Scientist: How does a binder grip a site where charged side chains and exposed backbone lie among hydrophobic patches? My target is a bacterial SET domain-containing protein, and my design is a 90-residue minibinder.

Target: MKTDKVVIKQSDIHGKGVFATRDFKAGEIILQWDKSVILSDVEFERLSDNEKQYVNFMEGVHVYMQEPEKYVNHSSNPNTIAKQFCDIATRDIKEGEEITSNYDEV

Starting binder: NSALVERAREAFARLRRASGDGDAWERAAEEAVEDPDLPDLLREAIRQALERFREWRRRPGGGSPPLVLRLSIQELKPVIYEIRRAAEQQ

Folding the sequences together gives this model.
């Protein structure tokens, strides 16, 4: 999937990844999550491990991530922060860079 | 109680940092389970995650430890959230 901000391509990190199609400045919202699918605790627990990897817990809800944010890869040295159901640049990002986040943060 | 919340967050952060190394993760989880200053809710959740990890390790040809450990981290996030919310309401 492609938007005016990002494109999904093969990643050197793992599987598919999300890549910048232009430059971004620190503080810009890169992705606003599609929140149309929210899972209950029970629904989350019943998912396979493969499906669980696409679920992010934020602000008391389990968001089943949609494209393109579904493919934002985890990094311990990311270029975005996940907050308020968005991926927000923490530094300047150049066109062609892979977008990454640390989804393990609470 | 902000001190309790900070202790819970520190224990969670140690597990998160160790998620690339199954032996380090297991040691951190064992220490957390035995820590009487952690909230019971968190200790029980960590105990359950530790048992699942040990079951995984006993399987021949199991999957990558990083995925199993990262899923355990994601399952602990709601517990940390509940602890923080309870403290904020007091």

Colleague: It has to cover those patches while giving buried polar groups partners. All structures and outcomes here are computed from models of the interface, not measured. Each step edits the best binder so far, the parent.

Scientist: What about valine in place of Leu71, which rests against target Asp49 and Lys52 from helix 4?

Colleague: Predicted affinity rises, so valine stays. It keeps those contacts, while binder Arg52 gains a salt bridge to target Asp49, and binder Arg70 trades target His74 and Asp104 for Gln53. The smaller side chain may let the helix settle differently.

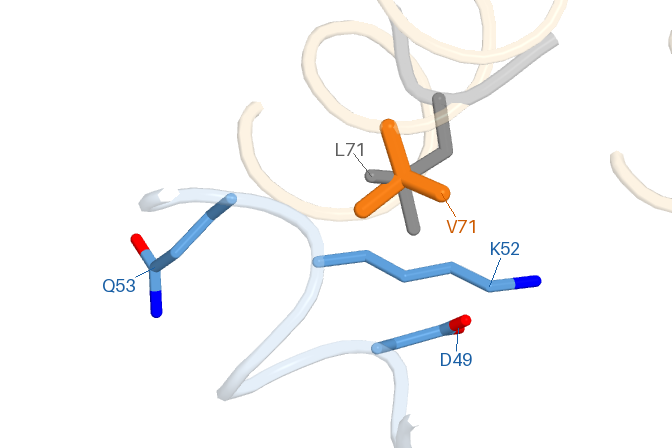
Valine (orange) in place of Leu71 (gray), with target Asp49, Lys52 and Gln53 (blue). Throughout, dashed lines are the polar contacts of just the one model drawn; only those that persist from model to model count as bonds in the text.

Scientist: And lysines in place of Ile80 and Arg84, both contacting target Val106 from helix 4?

Colleague: The calculation strongly disfavors them, and finds no reliable pose. Putting charge against valine may be costly, but neither edit is isolated.

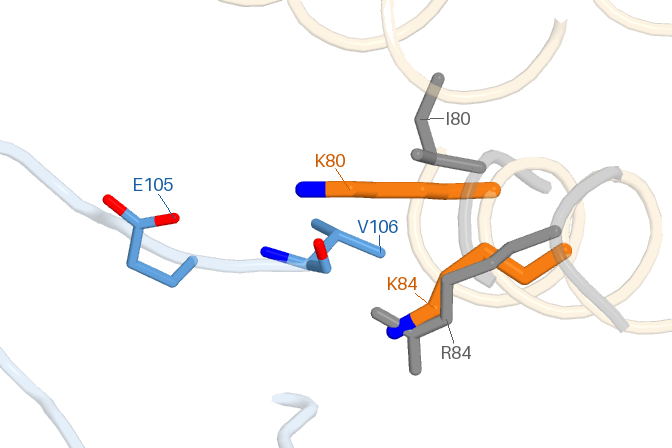
Lysines in place of Ile80 and Arg84, overlaid on the parent's pose, with target Glu105 and Val106.

Scientist: Threonine in place of Arg70, the helix 4 residue now hydrogen-bonded to target Gln53?

Colleague: That is far less likely to bind, by the model, and its placement becomes uncertain. Threonine probably lacks the reach or charge needed here.

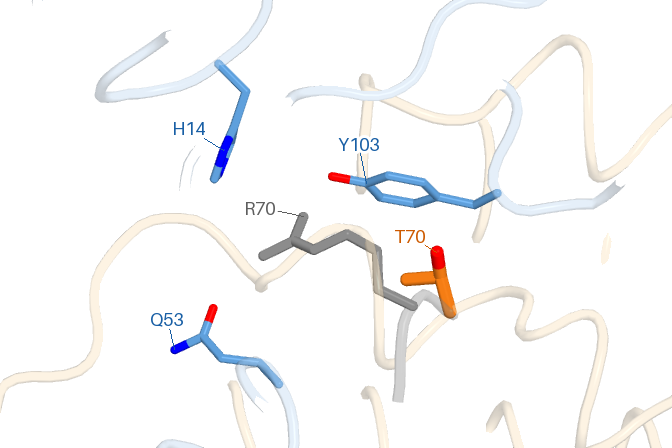
Threonine in place of Arg70, with target His14, Gln53 and Tyr103.

Scientist: What of serine in place of that same Arg70, with leucine in place of Tyr81, which covers target Phe57, Glu59 and Gly60 from helix 4?

Colleague: Predicted affinity falls steeply, with no convincing complex. Losing arginine could suffice, so the cost of removing the aromatic ring is unclear.

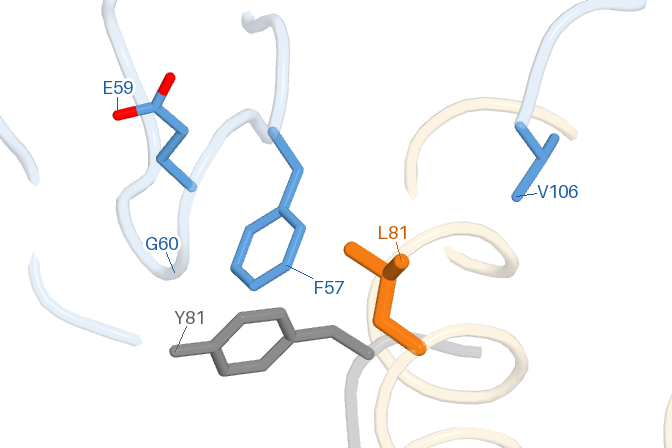
Leucine in place of Tyr81, with target Phe57, Glu59 and Gly60.

Scientist: Take leucine in place of Gly63, a loop residue without steady contacts, and glutamine in place of Leu67, which meets target Asp49 and Gln53 from helix 4.

Colleague: This outperforms the parent in silico and replaces it. Leu63 lies against target Asp49 and Asn50, Gln67 hydrogen-bonds to target His14, and binder Arg70 leaves target Gln53 for His74. Either the added packing or the polar partner could be responsible.

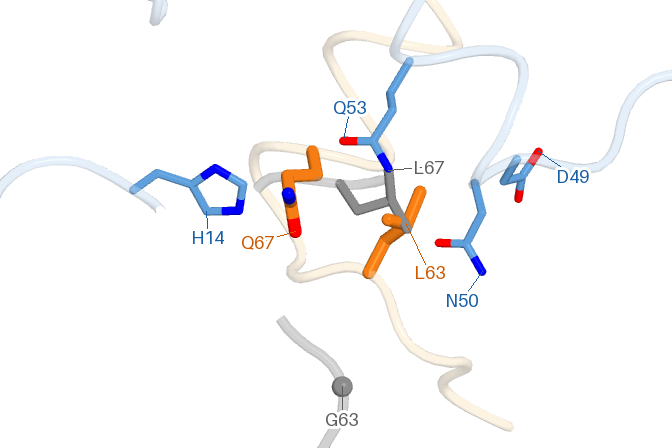
Leucine and glutamine in place of Gly63 and Leu67, with target His14, Asp49, Asn50 and Gln53.

Scientist: Lysines in place of Arg9 in helix 1 and Arg52 in helix 3? Neither holds the target steadily in this parent.

Colleague: The calculation favors the pair, and both carry forward. Lys9 has no steady partner, but binder Lys52 forms a salt bridge with target Asp49, despite the target's own Lys52 nearby. That bridge may help, though the edits aren't separated.

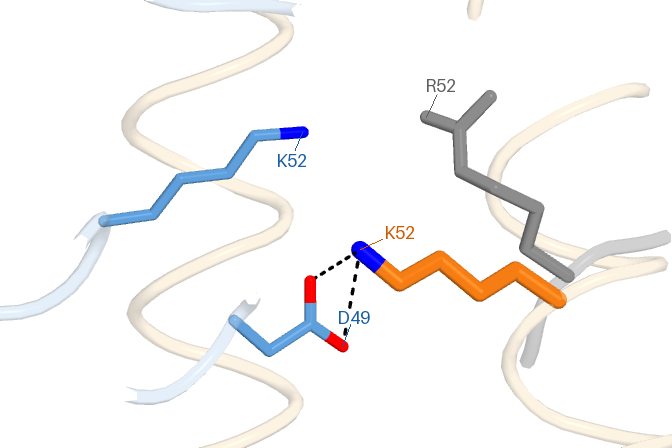
Lysine in place of binder Arg52, with target Asp49 and Lys52.

Scientist: In helix 4, how about glutamate in place of Pro66, which has no steady contact, and leucine in place of Gln74, which hydrogen-bonds to the target backbone at Phe57 and Tyr103?

Colleague: A much weaker binder is expected, with no dependable pose. Leucine's side chain cannot make those bonds, though replacing proline may also matter.

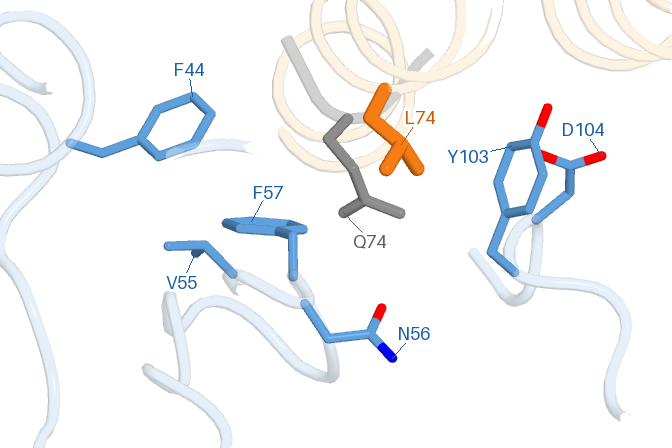
Leucine in place of Gln74, overlaid on the parent's pose, with target Asn56, Phe57 and Tyr103.

Scientist: Glutamate in place of Arg84, which now only grazes target Val106?

Colleague: Predicted affinity is essentially unchanged, and the parent stays. Glu84 finds no lasting partner, suggesting a peripheral position that tolerates either charge.

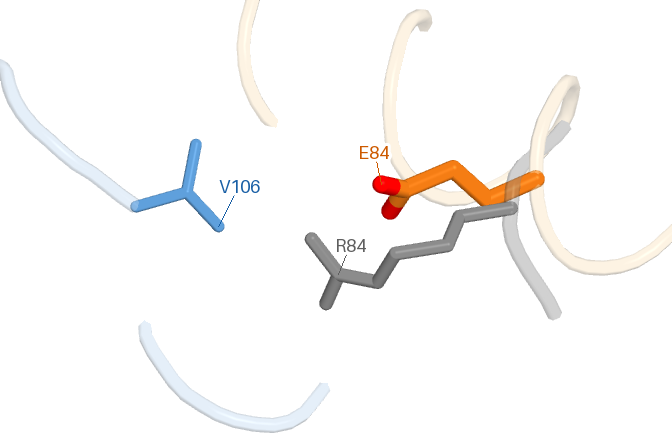
Glutamate in place of Arg84, with target Val106.

Scientist: Consider tyrosine in place of Arg16, which touches target Asp104 and bonds to its backbone from helix 1, plus isoleucine in place of binder Lys52, the partner of target Asp49.

Colleague: That underperforms badly in silico, and the model cannot place it reliably. Both edits remove positive charge beside target acids, a plausible cause.

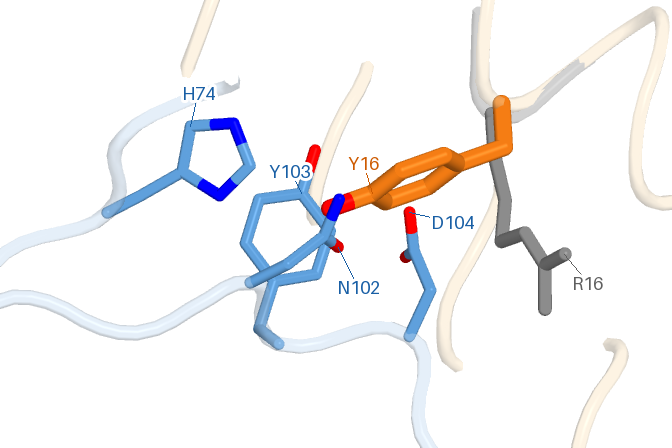
Tyrosine in place of Arg16, overlaid on the parent's pose, with target His74, Tyr103 and Asp104.

Scientist: What about alanine in place of Glu75, with leucine in place of Tyr81? Glu75, in helix 4, touches target Phe44 and salt-bridges target Lys52, while Tyr81 still covers the target's Phe57 patch.

Colleague: By the model, binding becomes much less likely. No clear pose emerges, perhaps because of the lost charge, the lost ring, or both.

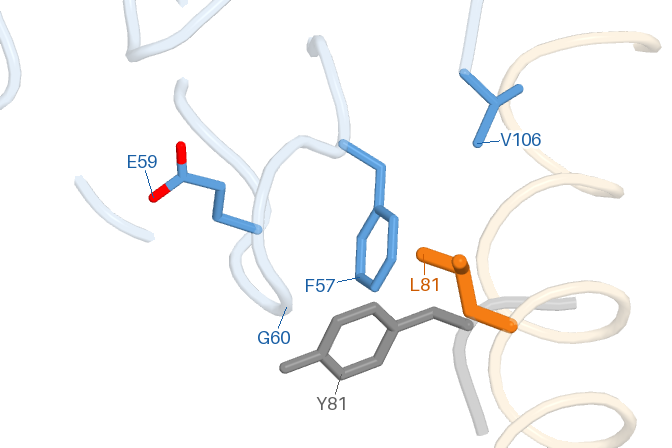
Leucine in place of Tyr81, with target Phe57, Glu59, Gly60 and Val106.

Scientist: And leucine alone in place of Gln74, the partner of the target backbone?

Colleague: Predicted affinity falls. Leu74 leans on target Gln53, which apparently cannot repay the lost hydrogen bonds.

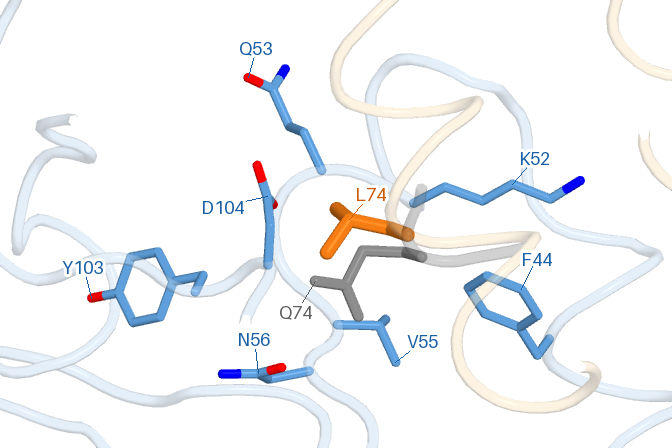
Leucine in place of Gln74, with target Gln53, Asn56 and Tyr103.

Scientist: Glutamate in place of Leu63, which touches target Asp49 and Asn50, and leucine in place of Glu75, beside target Phe44 and Lys52?

Colleague: The pair is heavily disfavored by the calculation. Glu63 loses the loop's contacts, possibly repelled by target Asp49. Leu75 keeps the packing but not the salt bridge, and binder Lys77 lets go of target Tyr103 and Val106. Either edit could be to blame.

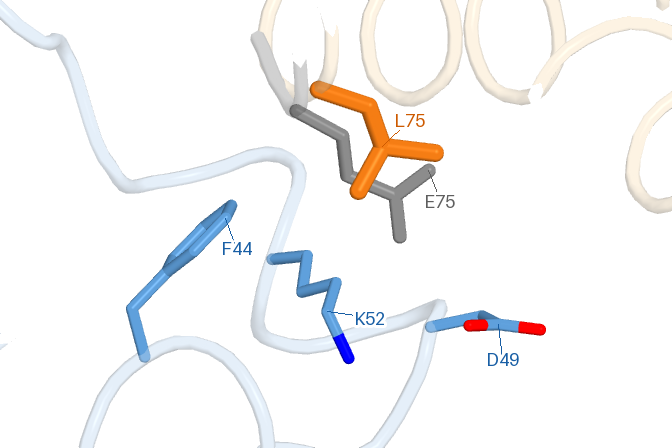
Leucine in place of Glu75, with target Phe44, Asp49 and Lys52.

Scientist: Leucine in place of Val68, a helix 4 residue with no steady contact?

Colleague: It is expected to be a stronger binder and becomes the parent. Leu68 only brushes target Asp49, but binder Arg70 regains its hydrogen bond to target His74 and salt bridge to target Asp104. The benefit may be indirect.

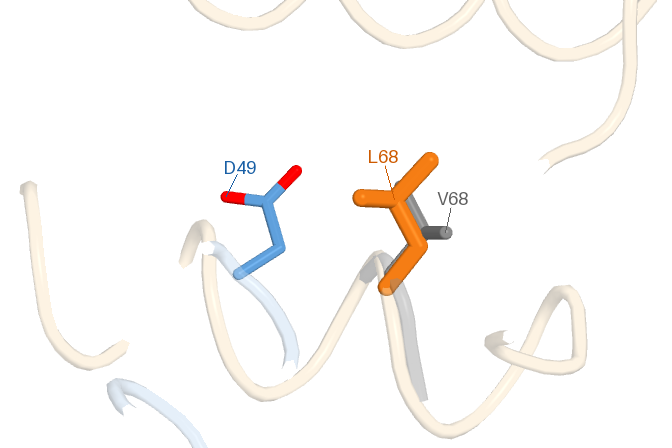
Leucine in place of Val68, with target Asp49.

Scientist: Methionine in place of Glu75, still against target Phe44 and paired with target Lys52?

Colleague: Predicted affinity drops sharply. Met75 retains only the Phe44 contact, and binder Arg70 loses target His74. As the alanine and leucine variants also suggest, negative charge seems important here, even with target Asp49 nearby.

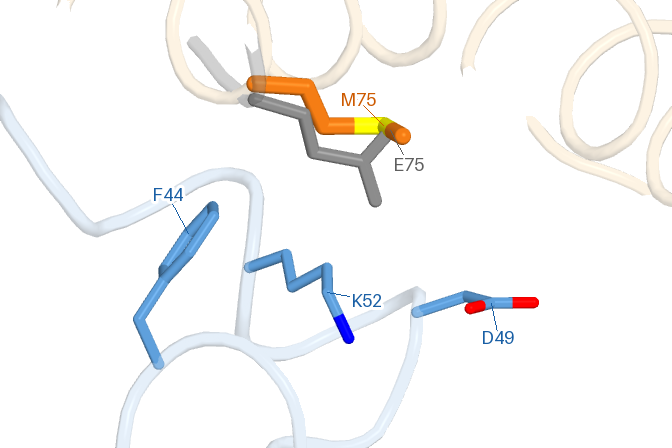
Methionine in place of Glu75, with target Phe44, Asp49 and Lys52.

Scientist: How does this parent take leucine in place of Gln74, which now bonds to target Asn56 and the Phe57 backbone?

Colleague: It underperforms by a wide margin in silico. Leu74 again meets target Gln53, probably leaving polar groups poorly satisfied, although binder Lys77 picks up target Asn56.

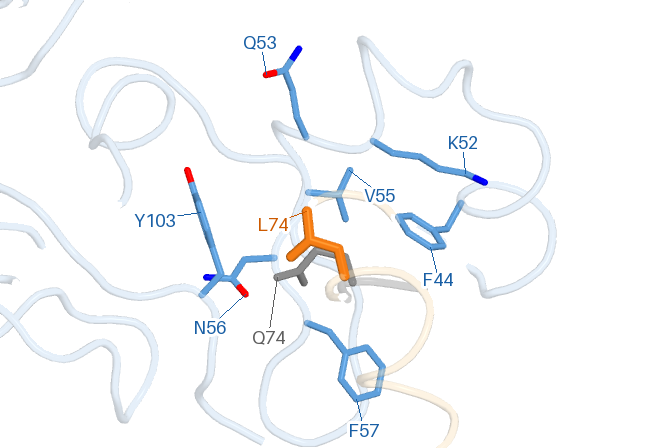
Leucine in place of Gln74, with target Gln53, Asn56 and Phe57.

Scientist: And serine in place of Asn1, at the binder's unengaged tip, together with leucine in place of that same Gln74?

Colleague: A weaker binder is expected, so neither is kept. Ser1 makes no steady contact, and Leu74 again swaps hydrogen bonds for packing against target Gln53. The contacts don't explain why this loss is milder.

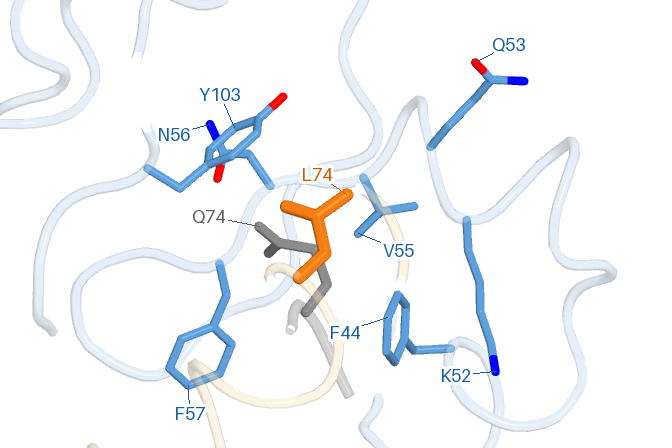
Leucine in place of Gln74, with target Gln53, Asn56, Phe57 and Tyr103.

Scientist: Which design comes out best overall?

Colleague: The one carrying Lys9, Lys52, Leu63, Gln67, Leu68 and Val71. Its predicted affinity is far above the starting binder's, and its interface is modelled with confidence.

Final binder: NSALVERAKEAFARLRRASGDGDAWERAAEEAVEDPDLPDLLREAIRQALEKFREWRRRPGGLSPPQLLRVSIQELKPVIYEIRRAAEQQ

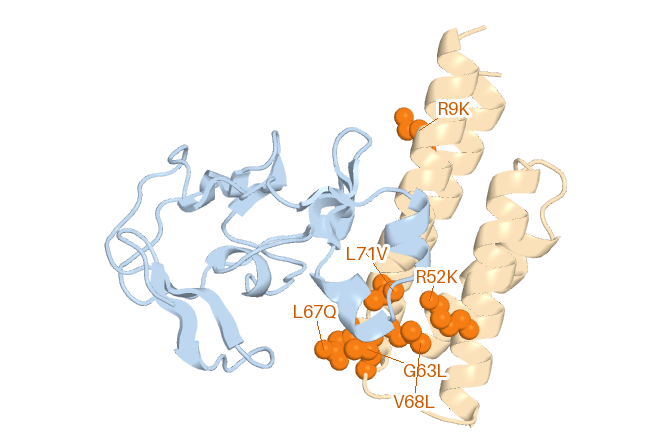
The final complex, with the target pale blue, the binder pale orange and edited side chains as orange spheres.

Scientist: So what does this target want from a binder?

Colleague: The predictions favor a polar center on helix 4. Long, positive Arg70 reaches target His74 and Asp104, Gln74 bonds to target Asn56 and the Phe57 backbone, acidic Glu75 pairs with target Lys52, and Lys77 bonds to the target's Tyr103 backbone. For packing, they favor compact Val71 and Leu68, and retain Pro78 and aromatic Tyr81 against target Phe57.

At the edges, the favored design sets positive Arg16 and Lys52 against target Glu105 and Asp49, Leu63 against target Asn50, and polar Gln67 against target His14. The evidence for these, as for Tyr81, comes from paired edits. The predictions argue against shortening binder Arg70, or trading the polar bonds of binder Gln74 and Glu75 for hydrophobic contact.